# Editing a nanobody against a Pseudomonas DUF3630 protein

The starting design is a 114-residue nanobody modelled against a DUF3630 family protein from Pseudomonas, possibly a single domain of it. All structures and binding effects here are computed predictions, not experimental results.

Target sequence: MIPLTFTGGTVTHDDLSLLQDMAVAKQTDLLKEDMLQVEFAGGFLLDVGWYPEFDPAGDFRINVIKNYDWDRPVVVLTAHETAELIEKLDIAQNAIKGELRNSSQGTSAV

Starting nanobody: QVQLVETGGGLVQPGGSLRLSCTASGFRGIIRYMTWYRQAPGKQRELVAVINSVRGTTNYTDSVRGRFTISRDNTKNMVYLQMNSLKPEDTAVYYCNVPKRDSWGQGTQVTVSS

A model of the two together, with the target as the first chain:
């Protein structure tokens, strides 16, 4: 089980926490396109999946989406193993925090 | 590979209604998000509506809120866009999309004109 924390977020879907602390190639049956959704203030969605599904040659796709506009993601990151995924999740959450701080200060052209 | 086919577009007078349909095939399991986008001539493609088929939640761009309704028939892998009180500014090609798979249909033309 991978330890995950999303301060300020509401987890609305979580199959990602089922992953064990081992190589992804040993748990490919858990590698789905739709593994984690976390909703934040400001209309931000943090989304994680694996693509192609169940394929050990794929990767985790980490998206930050504003107002459900998947055609224009705010952040797109990838990771292949769980340690890298944890690092990228911190990057994505910091990006959301930065967007929220800028919006409250009136500097964002959102 | 997910394949998407949009139908139901046409010519309609202002104030009229249309119902668009999108059939998705070539996938396994449940697709969590399905969306409608539209693109008017000379403009960028813009989000219209999204449905989360698992949670049953929906969201809309402000210009269509209260007039358009997205819905899904989970048993048939179809998504619909009910468009009421149509205005000339709704004229566009409407596209069904499945996020993250870079999968788009050919679109269906909606023209609102007197």
């Amino acid at each position: 089980m991978i330890p995950l924390t999303f301060t300020g977020g509401t987890v609305t879907h979580d199959d990602l926490s089922l992953l064990q602390d081992m190589a992804v190639a040993k748990q490919t049956d858990l590698l789905k396109e739709d593994m984690l959704q976390v909703e934040f203030a400001g209309g931000f969605l943090l989304d994680v999946g694996w693509y192609p599904e169940f394929d050990p040659a794929g990767d985790f796709r980490i998206n930050v989406i504003k107002n459900y506009d998947w055609d224009r993601p705010v952040v797109v990151l990838t990771a292949h193993e769980t340690a890298e995924l944890i690092e990228k999740l911190d990057i994505a959450q910091n990006a959301i925090k930065g967007e929220l701080r800028n919006s409250s200060q009136g500097t964002s052209a959102v | 590979q997910v394949q998407l086919v949009e139908t139901g577009g046409g010519l309609v007078q202002p104030g009229g209604s249309l119902r668009l349909s999108c059939t998705a095939s070539g996938f396994r399991g449940i697709i969590r998000y399905m969306t409608w986008y539209r693109q008017a001539p000379g403009k960028q493609r813009e989000l219209v509506a999204v449905i989360n088929s698992v949670r049953g939640t929906t969201n809309y761009t402000d210009s269509v809120r209260g007039r358009f309704t997205i819905s899904r028939d989970n048993t048939k892998n179809m998504v619909y866009l009910q468009m009421n009180s149509l205005k000339p500014e709704d004229t566009a090609v409407y596209y069904c999309n499945v996020p993250k798979r870079d999968s788009w249909g050919q679109g269906t033309q909606v023209t609102v004109s007197s």

Numbering runs sequentially along each chain and follows no antibody scheme. The nanobody sits on a patch of strands and loops rich in acidic and aromatic residues. In its CDR1, Arg32 meets target His13, Asp34 and Gln37, while Tyr33 rests against target Gln37, Tyr68 and Trp70. In CDR3, Pro99 and Lys100 also touch that tryptophan, and Lys100 and Arg101 form salt bridges with target Asp47 and Glu33, respectively. Framework residues Tyr37, Gln44, Arg45, Leu47 and Trp104 line the target loop from Asp69 to Arg72.

Each step edits the nanobody and is compared with the best design so far.

Step 1. With Arg32Glu, Val50Ile, Asn59Gly and Lys100Arg together, predicted affinity falls sharply. The variant has no reliable pose, so its contacts are unknown. Glu32 would put a negative charge where arginine paired with target Asp34, a plausible problem, but no single edit can be blamed.

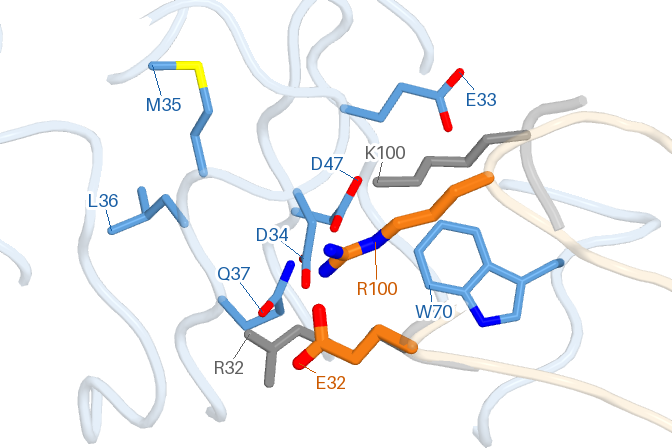
Lys100Arg and Arg32Glu, laid onto the earlier pose near target Asp34, Asp47 and Trp70, with old side chains gray, new ones orange and target residues blue. In every panel, a dashed line is a polar contact in that particular model; the description keeps to bonds found in a majority of the models.

Step 2. Arg55Asn, in CDR2, is predicted to be neutral. Arginine lies against target Thr12, whereas the shorter asparagine makes no lasting contact, suggesting that this touch contributes little. The starting design stays.

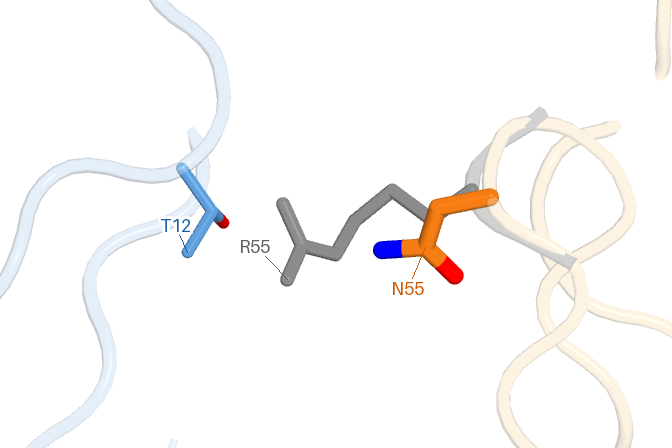
Arg55Asn beside target Thr12.

Step 3. Tyr33Leu makes the modelled interaction much weaker. Tyrosine spans target Gln37, Tyr68 and Trp70, but leucine reaches only Trp70. A new hydrogen bond from nanobody Asn52 to target Gln37 does not compensate. A branched aliphatic side chain seems a poor substitute for a broad ring here.

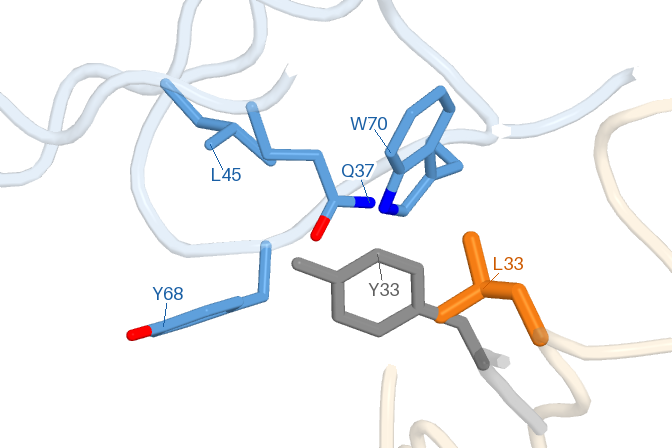
Tyr33Leu among target Gln37, Leu45, Tyr68 and Trp70.

Step 4. For Gly29Ser, in CDR1, the predicted effect is positive. Glycine has no steady contact, while serine hydrogen-bonds to target Glu53. A small hydroxyl-bearing residue suits a carboxylate partner, which probably explains the gain. Ser29 is carried forward.

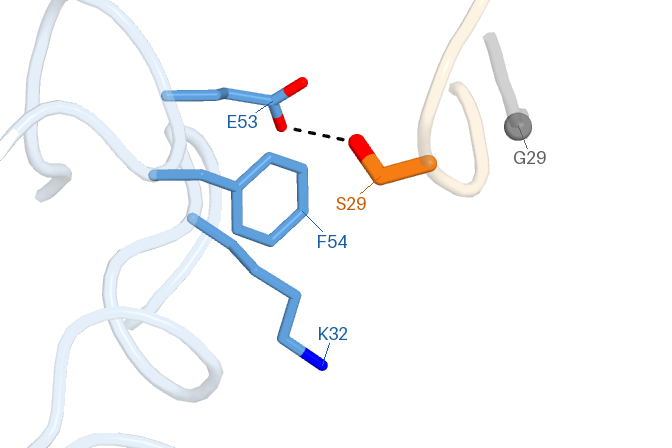
Gly29Ser near target Lys32, Glu53 and Phe54.

Step 5. Arg32His leaves predicted affinity about level. Histidine still lies against target His13 and Asp34, and trades a hydrogen bond to His13 for one to Gln37. Elsewhere, nanobody Tyr33 reaches target Leu45, and nanobody Arg55 pairs with target Glu39. A full positive charge appears dispensable at position 32, though the design keeps arginine.

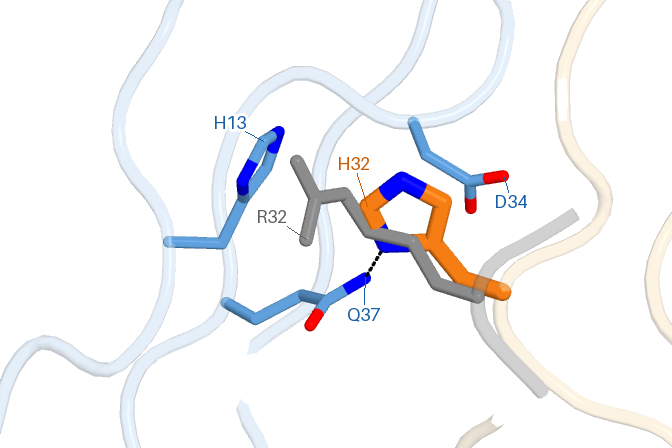
Arg32His with target His13, Asp34 and Gln37.

Step 6. Arg32Gly is predicted to be strongly deleterious. Glycine gives up target His13 and Asp34, only grazing Gln37, and the pose shifts. Nanobody Ile31 moves onto the vacated residues and Tyr33 swaps target Gln37 for Glu39, while the hydrogen bonds from nanobody Ser29 and Tyr37 to target Glu53 and Asp69 disappear. The side chain at 32 probably helps hold the whole nanobody in register.

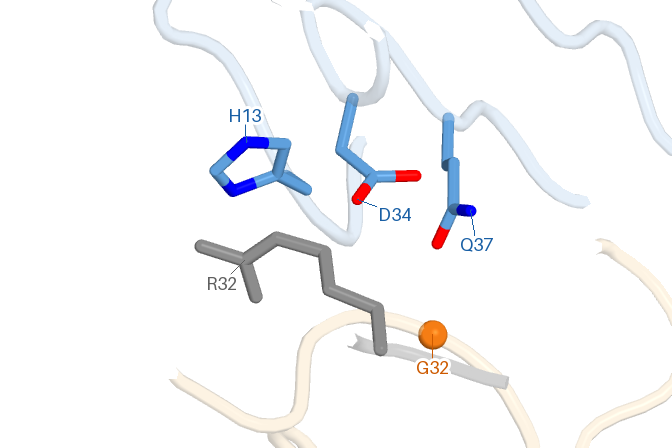
Arg32Gly with target His13, Asp34 and Gln37.

Step 7. Ser29Tyr comes out behind in the prediction. Tyrosine keeps the hydrogen bond to target Glu53 and adds packing there, but nanobody Arg32 loses contact with target Asp34. The bulky ring may disturb a more valuable neighbour.

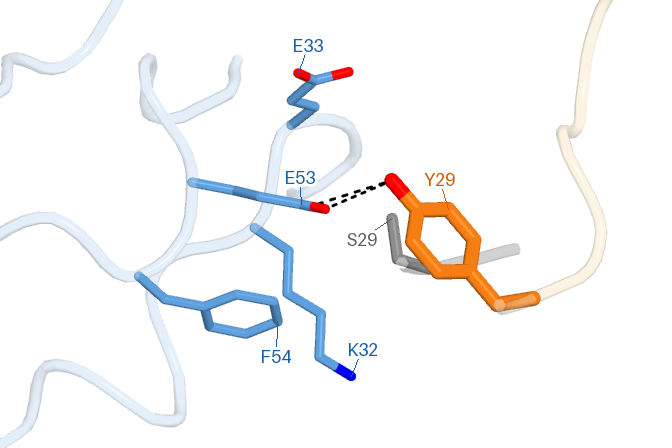
Ser29Tyr near target Lys32, Glu33, Glu53 and Phe54.

Step 8. Combining Arg28Asn, Ser29Gly, Ile30Leu and Arg101Leu has a negative predicted effect. None of the new residues holds a steady contact. Gone are Arg28's packing on target Phe54, Ser29's hydrogen bond, and Arg101's salt bridges to target Glu33 and Glu53. Nanobody Lys100 also leaves target Trp70. Reversing step 4 probably contributes, but the other costs cannot be separated.

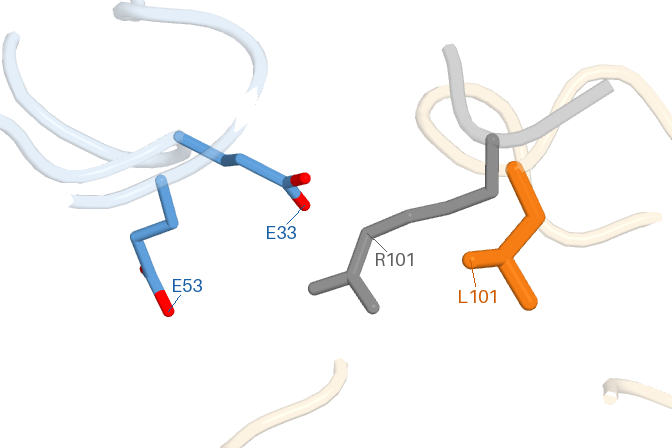
Arg101Leu with target Glu33 and Glu53.

Step 9. With Pro99Gly, predicted affinity falls. Proline sits against target Trp70, which glycine hardly reaches. Nanobody Tyr33 also loses that tryptophan, and Leu47 and Asn59 lose target Tyr68, despite new contacts elsewhere with target Leu45 and Glu39. Position 99 seems to need a side chain that supports the aromatic packing.

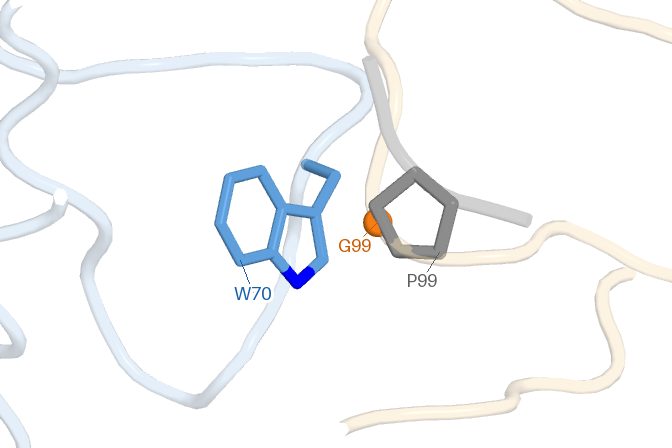
Pro99Gly beside target Trp70.

Step 10. Tyr33His is neutral in the prediction, and tyrosine stays. Histidine lets go of target Tyr68 but remains on Trp70 and hydrogen-bonds to Gln37. Set beside leucine in step 3, this suggests that what matters is a flat ring able to engage both Gln37 and Trp70.

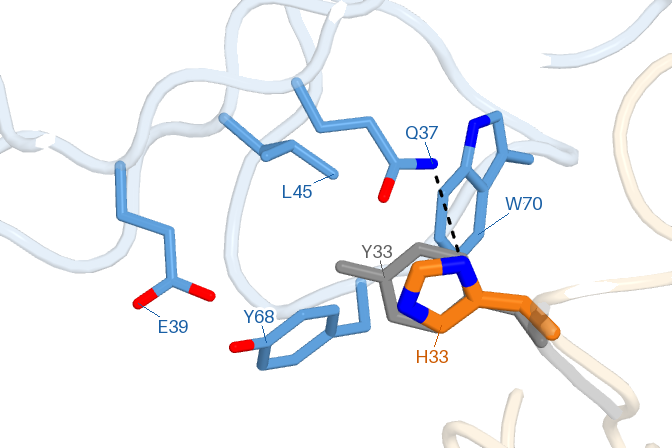
Tyr33His among target Gln37, Glu39, Leu45, Tyr68 and Trp70.

Step 11. Ser29Tyr, Arg32Glu, Tyr33Met and Asn59Tyr together come out far behind in the prediction. Tyr29 loses target Glu53, Glu32 abandons target His13 and Asp34, Met33 retains only target Tyr68, and Tyr59 shifts from there to target Asn67. New salt bridges from nanobody Arg28 and Arg55 to target Glu53 and Glu39 do not rescue it. The result fits the sensitivity of CDR1 without singling out a cause.

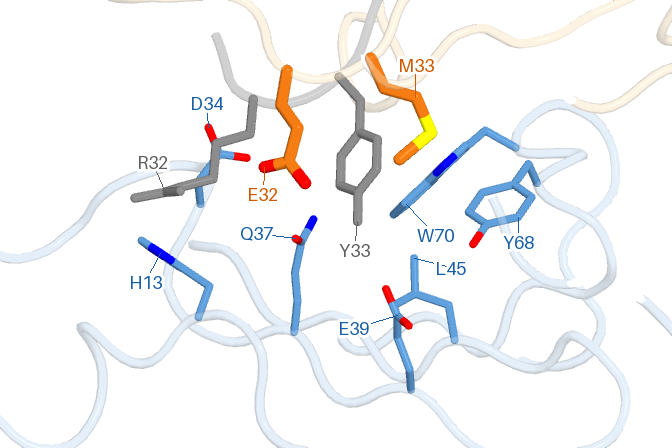
Tyr33Met and Arg32Glu near target His13, Asp34, Gln37, Tyr68 and Trp70.

Step 12. Lys100Phe leaves the modelled interaction about as strong, and is not kept. Lysine bridges to target Asp34 and Asp47, hydrogen-bonds to the Glu33 backbone and touches Trp70. Phenylalanine instead lies against target Asp47 and Arg61, while nanobody Thr35 gains target Trp70 and Arg55 gains target Glu39. These new contacts may offset the lost salt bridges.

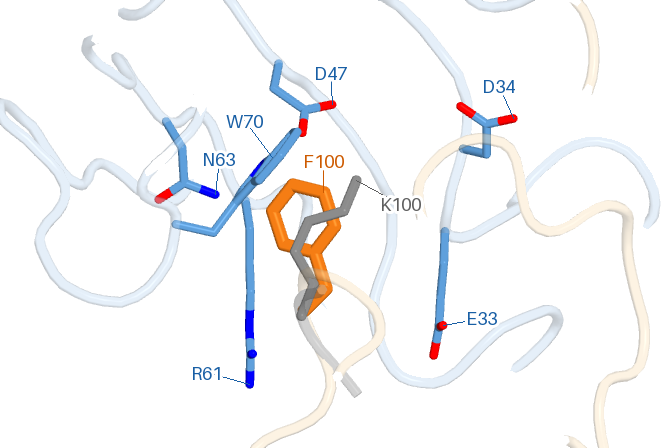
Lys100Phe near target Asp34, Asp47, Arg61 and Trp70.

Step 13. Arg32Lys is predicted to be deleterious. Lysine preserves the charge and still touches target His13, but loses the hydrogen bond to it and the contact with Asp34. Nanobody Arg55 again gains target Glu39. Since histidine is tolerated, a flat, hydrogen-bonding group appears to matter more than charge.

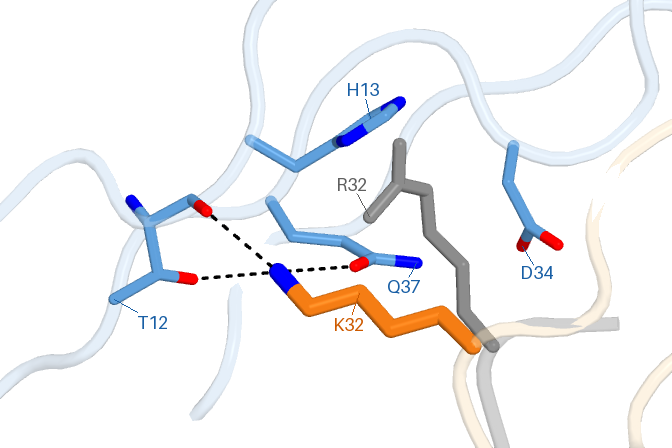
Arg32Lys with target Thr12, His13, Asp34 and Gln37.

Step 14. Under Arg28Asn, Ser29Asp, Val50Ile and Asn59Arg, predicted affinity drops steeply. The old residues contact target Phe54, Glu53 and Tyr68, but the variant cannot be placed with confidence. Asp29 might repel target Glu53, and larger residues at 50 and 59 might crowd target Tyr68, though both ideas are conjecture.

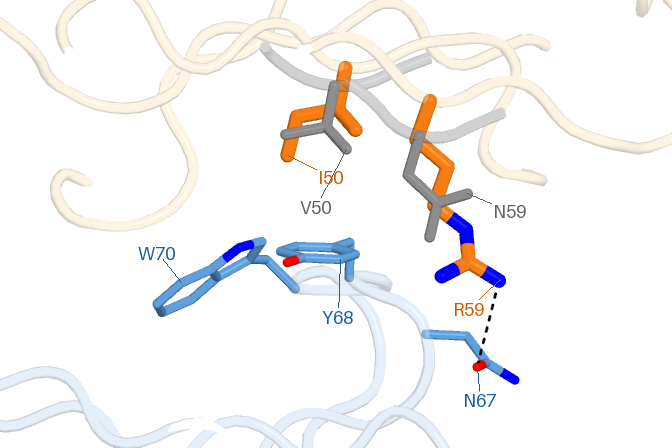
Asn59Arg and Val50Ile near target Asn67, Tyr68 and Trp70.

Step 15. Ile30Pro, in CDR1, is predicted to be beneficial. Both residues merely brush target Asp34, so the contacts do not explain the gain. Proline may stiffen the loop in a useful shape. Pro30 is carried forward.

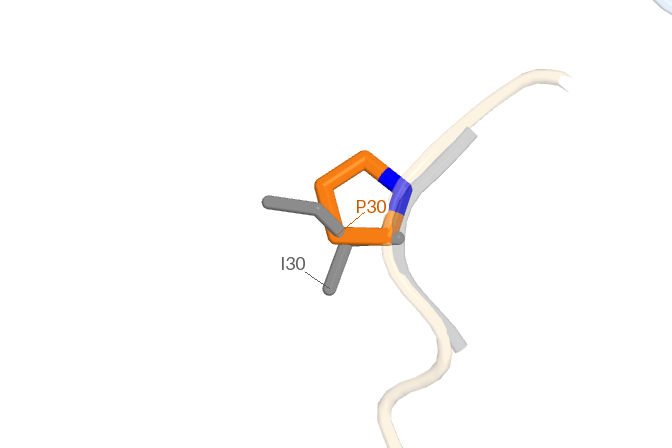
Ile30Pro, with no target residue close enough to be drawn.

Step 16. With Ser53Val, Pro99Lys, Lys100Asn and Arg101His, the modelled interaction gets stronger. Lys99 takes over the old Lys100 links to target Asp34, Asp47 and the Glu33 backbone, while covering Trp70 as proline did. Asn100 also lies against target Trp70, and hydrogen-bonds to its backbone and to Asp71. His101 replaces a salt bridge to target Glu33 with a hydrogen bond, and nanobody Thr35 gains target Trp70. Nanobody position 53, in CDR2, has no steady contact before or after. Moving the lysine may free position 100 for new bonds, but the credit belongs to the set, and all four edits are carried forward.

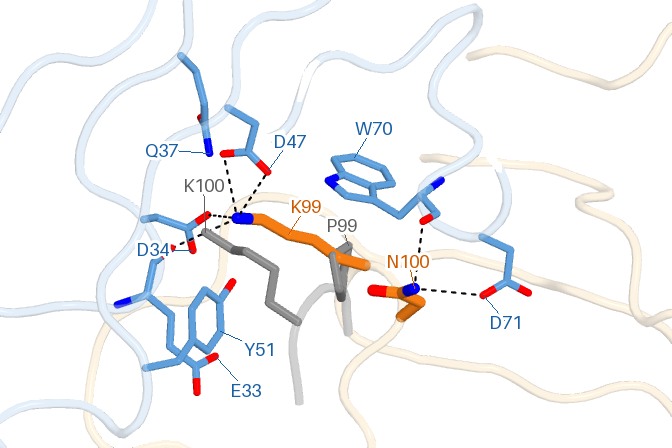
Lys100Asn and Pro99Lys near target Glu33, Asp34, Asp47, Trp70 and Asp71, with the old nanobody laid onto the new pose.

Step 17. For Asn100Lys, the predicted effect is negative. Lysine still touches target Trp70 but loses asparagine's hydrogen bonds, and nanobody His101 lets go of target Glu33. With Lys99 already serving the target aspartates, a short amide seems more useful here than another positive charge.

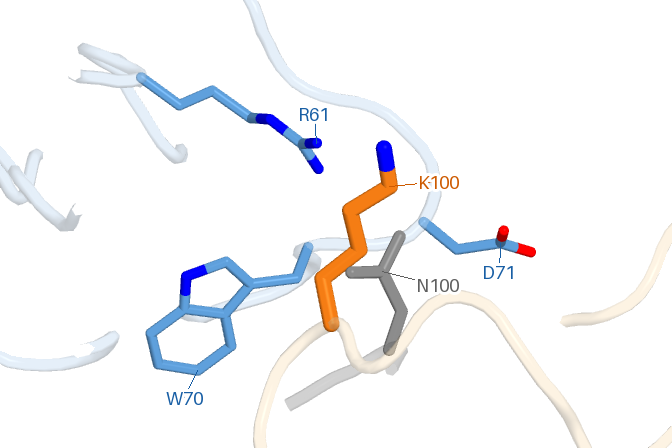
Asn100Lys with target Arg61, Trp70 and Asp71.

The best design overall comes from step 16 and carries Gly29Ser, Ile30Pro, Ser53Val, Pro99Lys, Lys100Asn and Arg101His. It comes out far ahead of the start in the prediction, with a confidently modelled interface.

Final nanobody: QVQLVETGGGLVQPGGSLRLSCTASGFRSPIRYMTWYRQAPGKQRELVAVINVVRGTTNYTDSVRGRFTISRDNTKNMVYLQMNSLKPEDTAVYYCNVKNHDSWGQGTQVTVSS

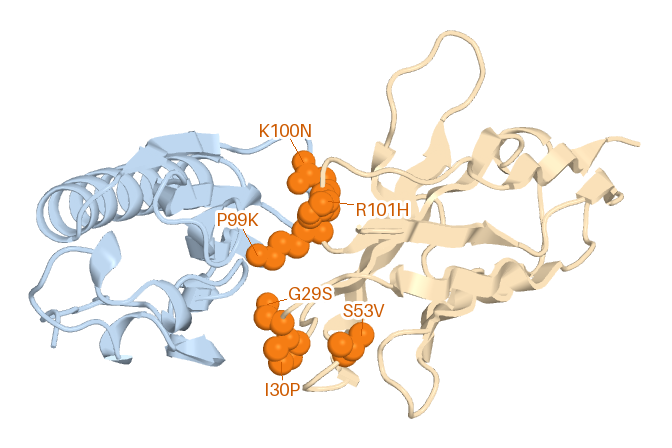
The final complex, with the target pale blue, the nanobody pale orange and side chains that differ from the start as orange spheres.

Against this target, the predictions favor a CDR1 with a small hydrogen-bond donor at 29 for target Glu53, proline at 30, arginine or histidine at 32 for target His13 and Asp34, and tyrosine or histidine at 33 for target Gln37 and Trp70. In CDR3 they favor Lys99, reaching target Asp34 and Asp47, paired with Asn100 against target Trp70 and Asp71, in a set that includes His101. The framework contacts with target Asp69 to Arg72 persist in the best design, as do those of nanobody Val50 and Asn59 with target Tyr68, though none is tested alone.

The predictions disfavor tyrosine at 29, glycine or lysine at 32, leucine at 33, glycine at 99, and lysine at 100 alongside Lys99. Acidic residues at 29 or 32 are suspect, but appear only among other edits. Although the site is acidic, the models seem to reward well-placed rings and hydrogen bonds more than positive charge alone.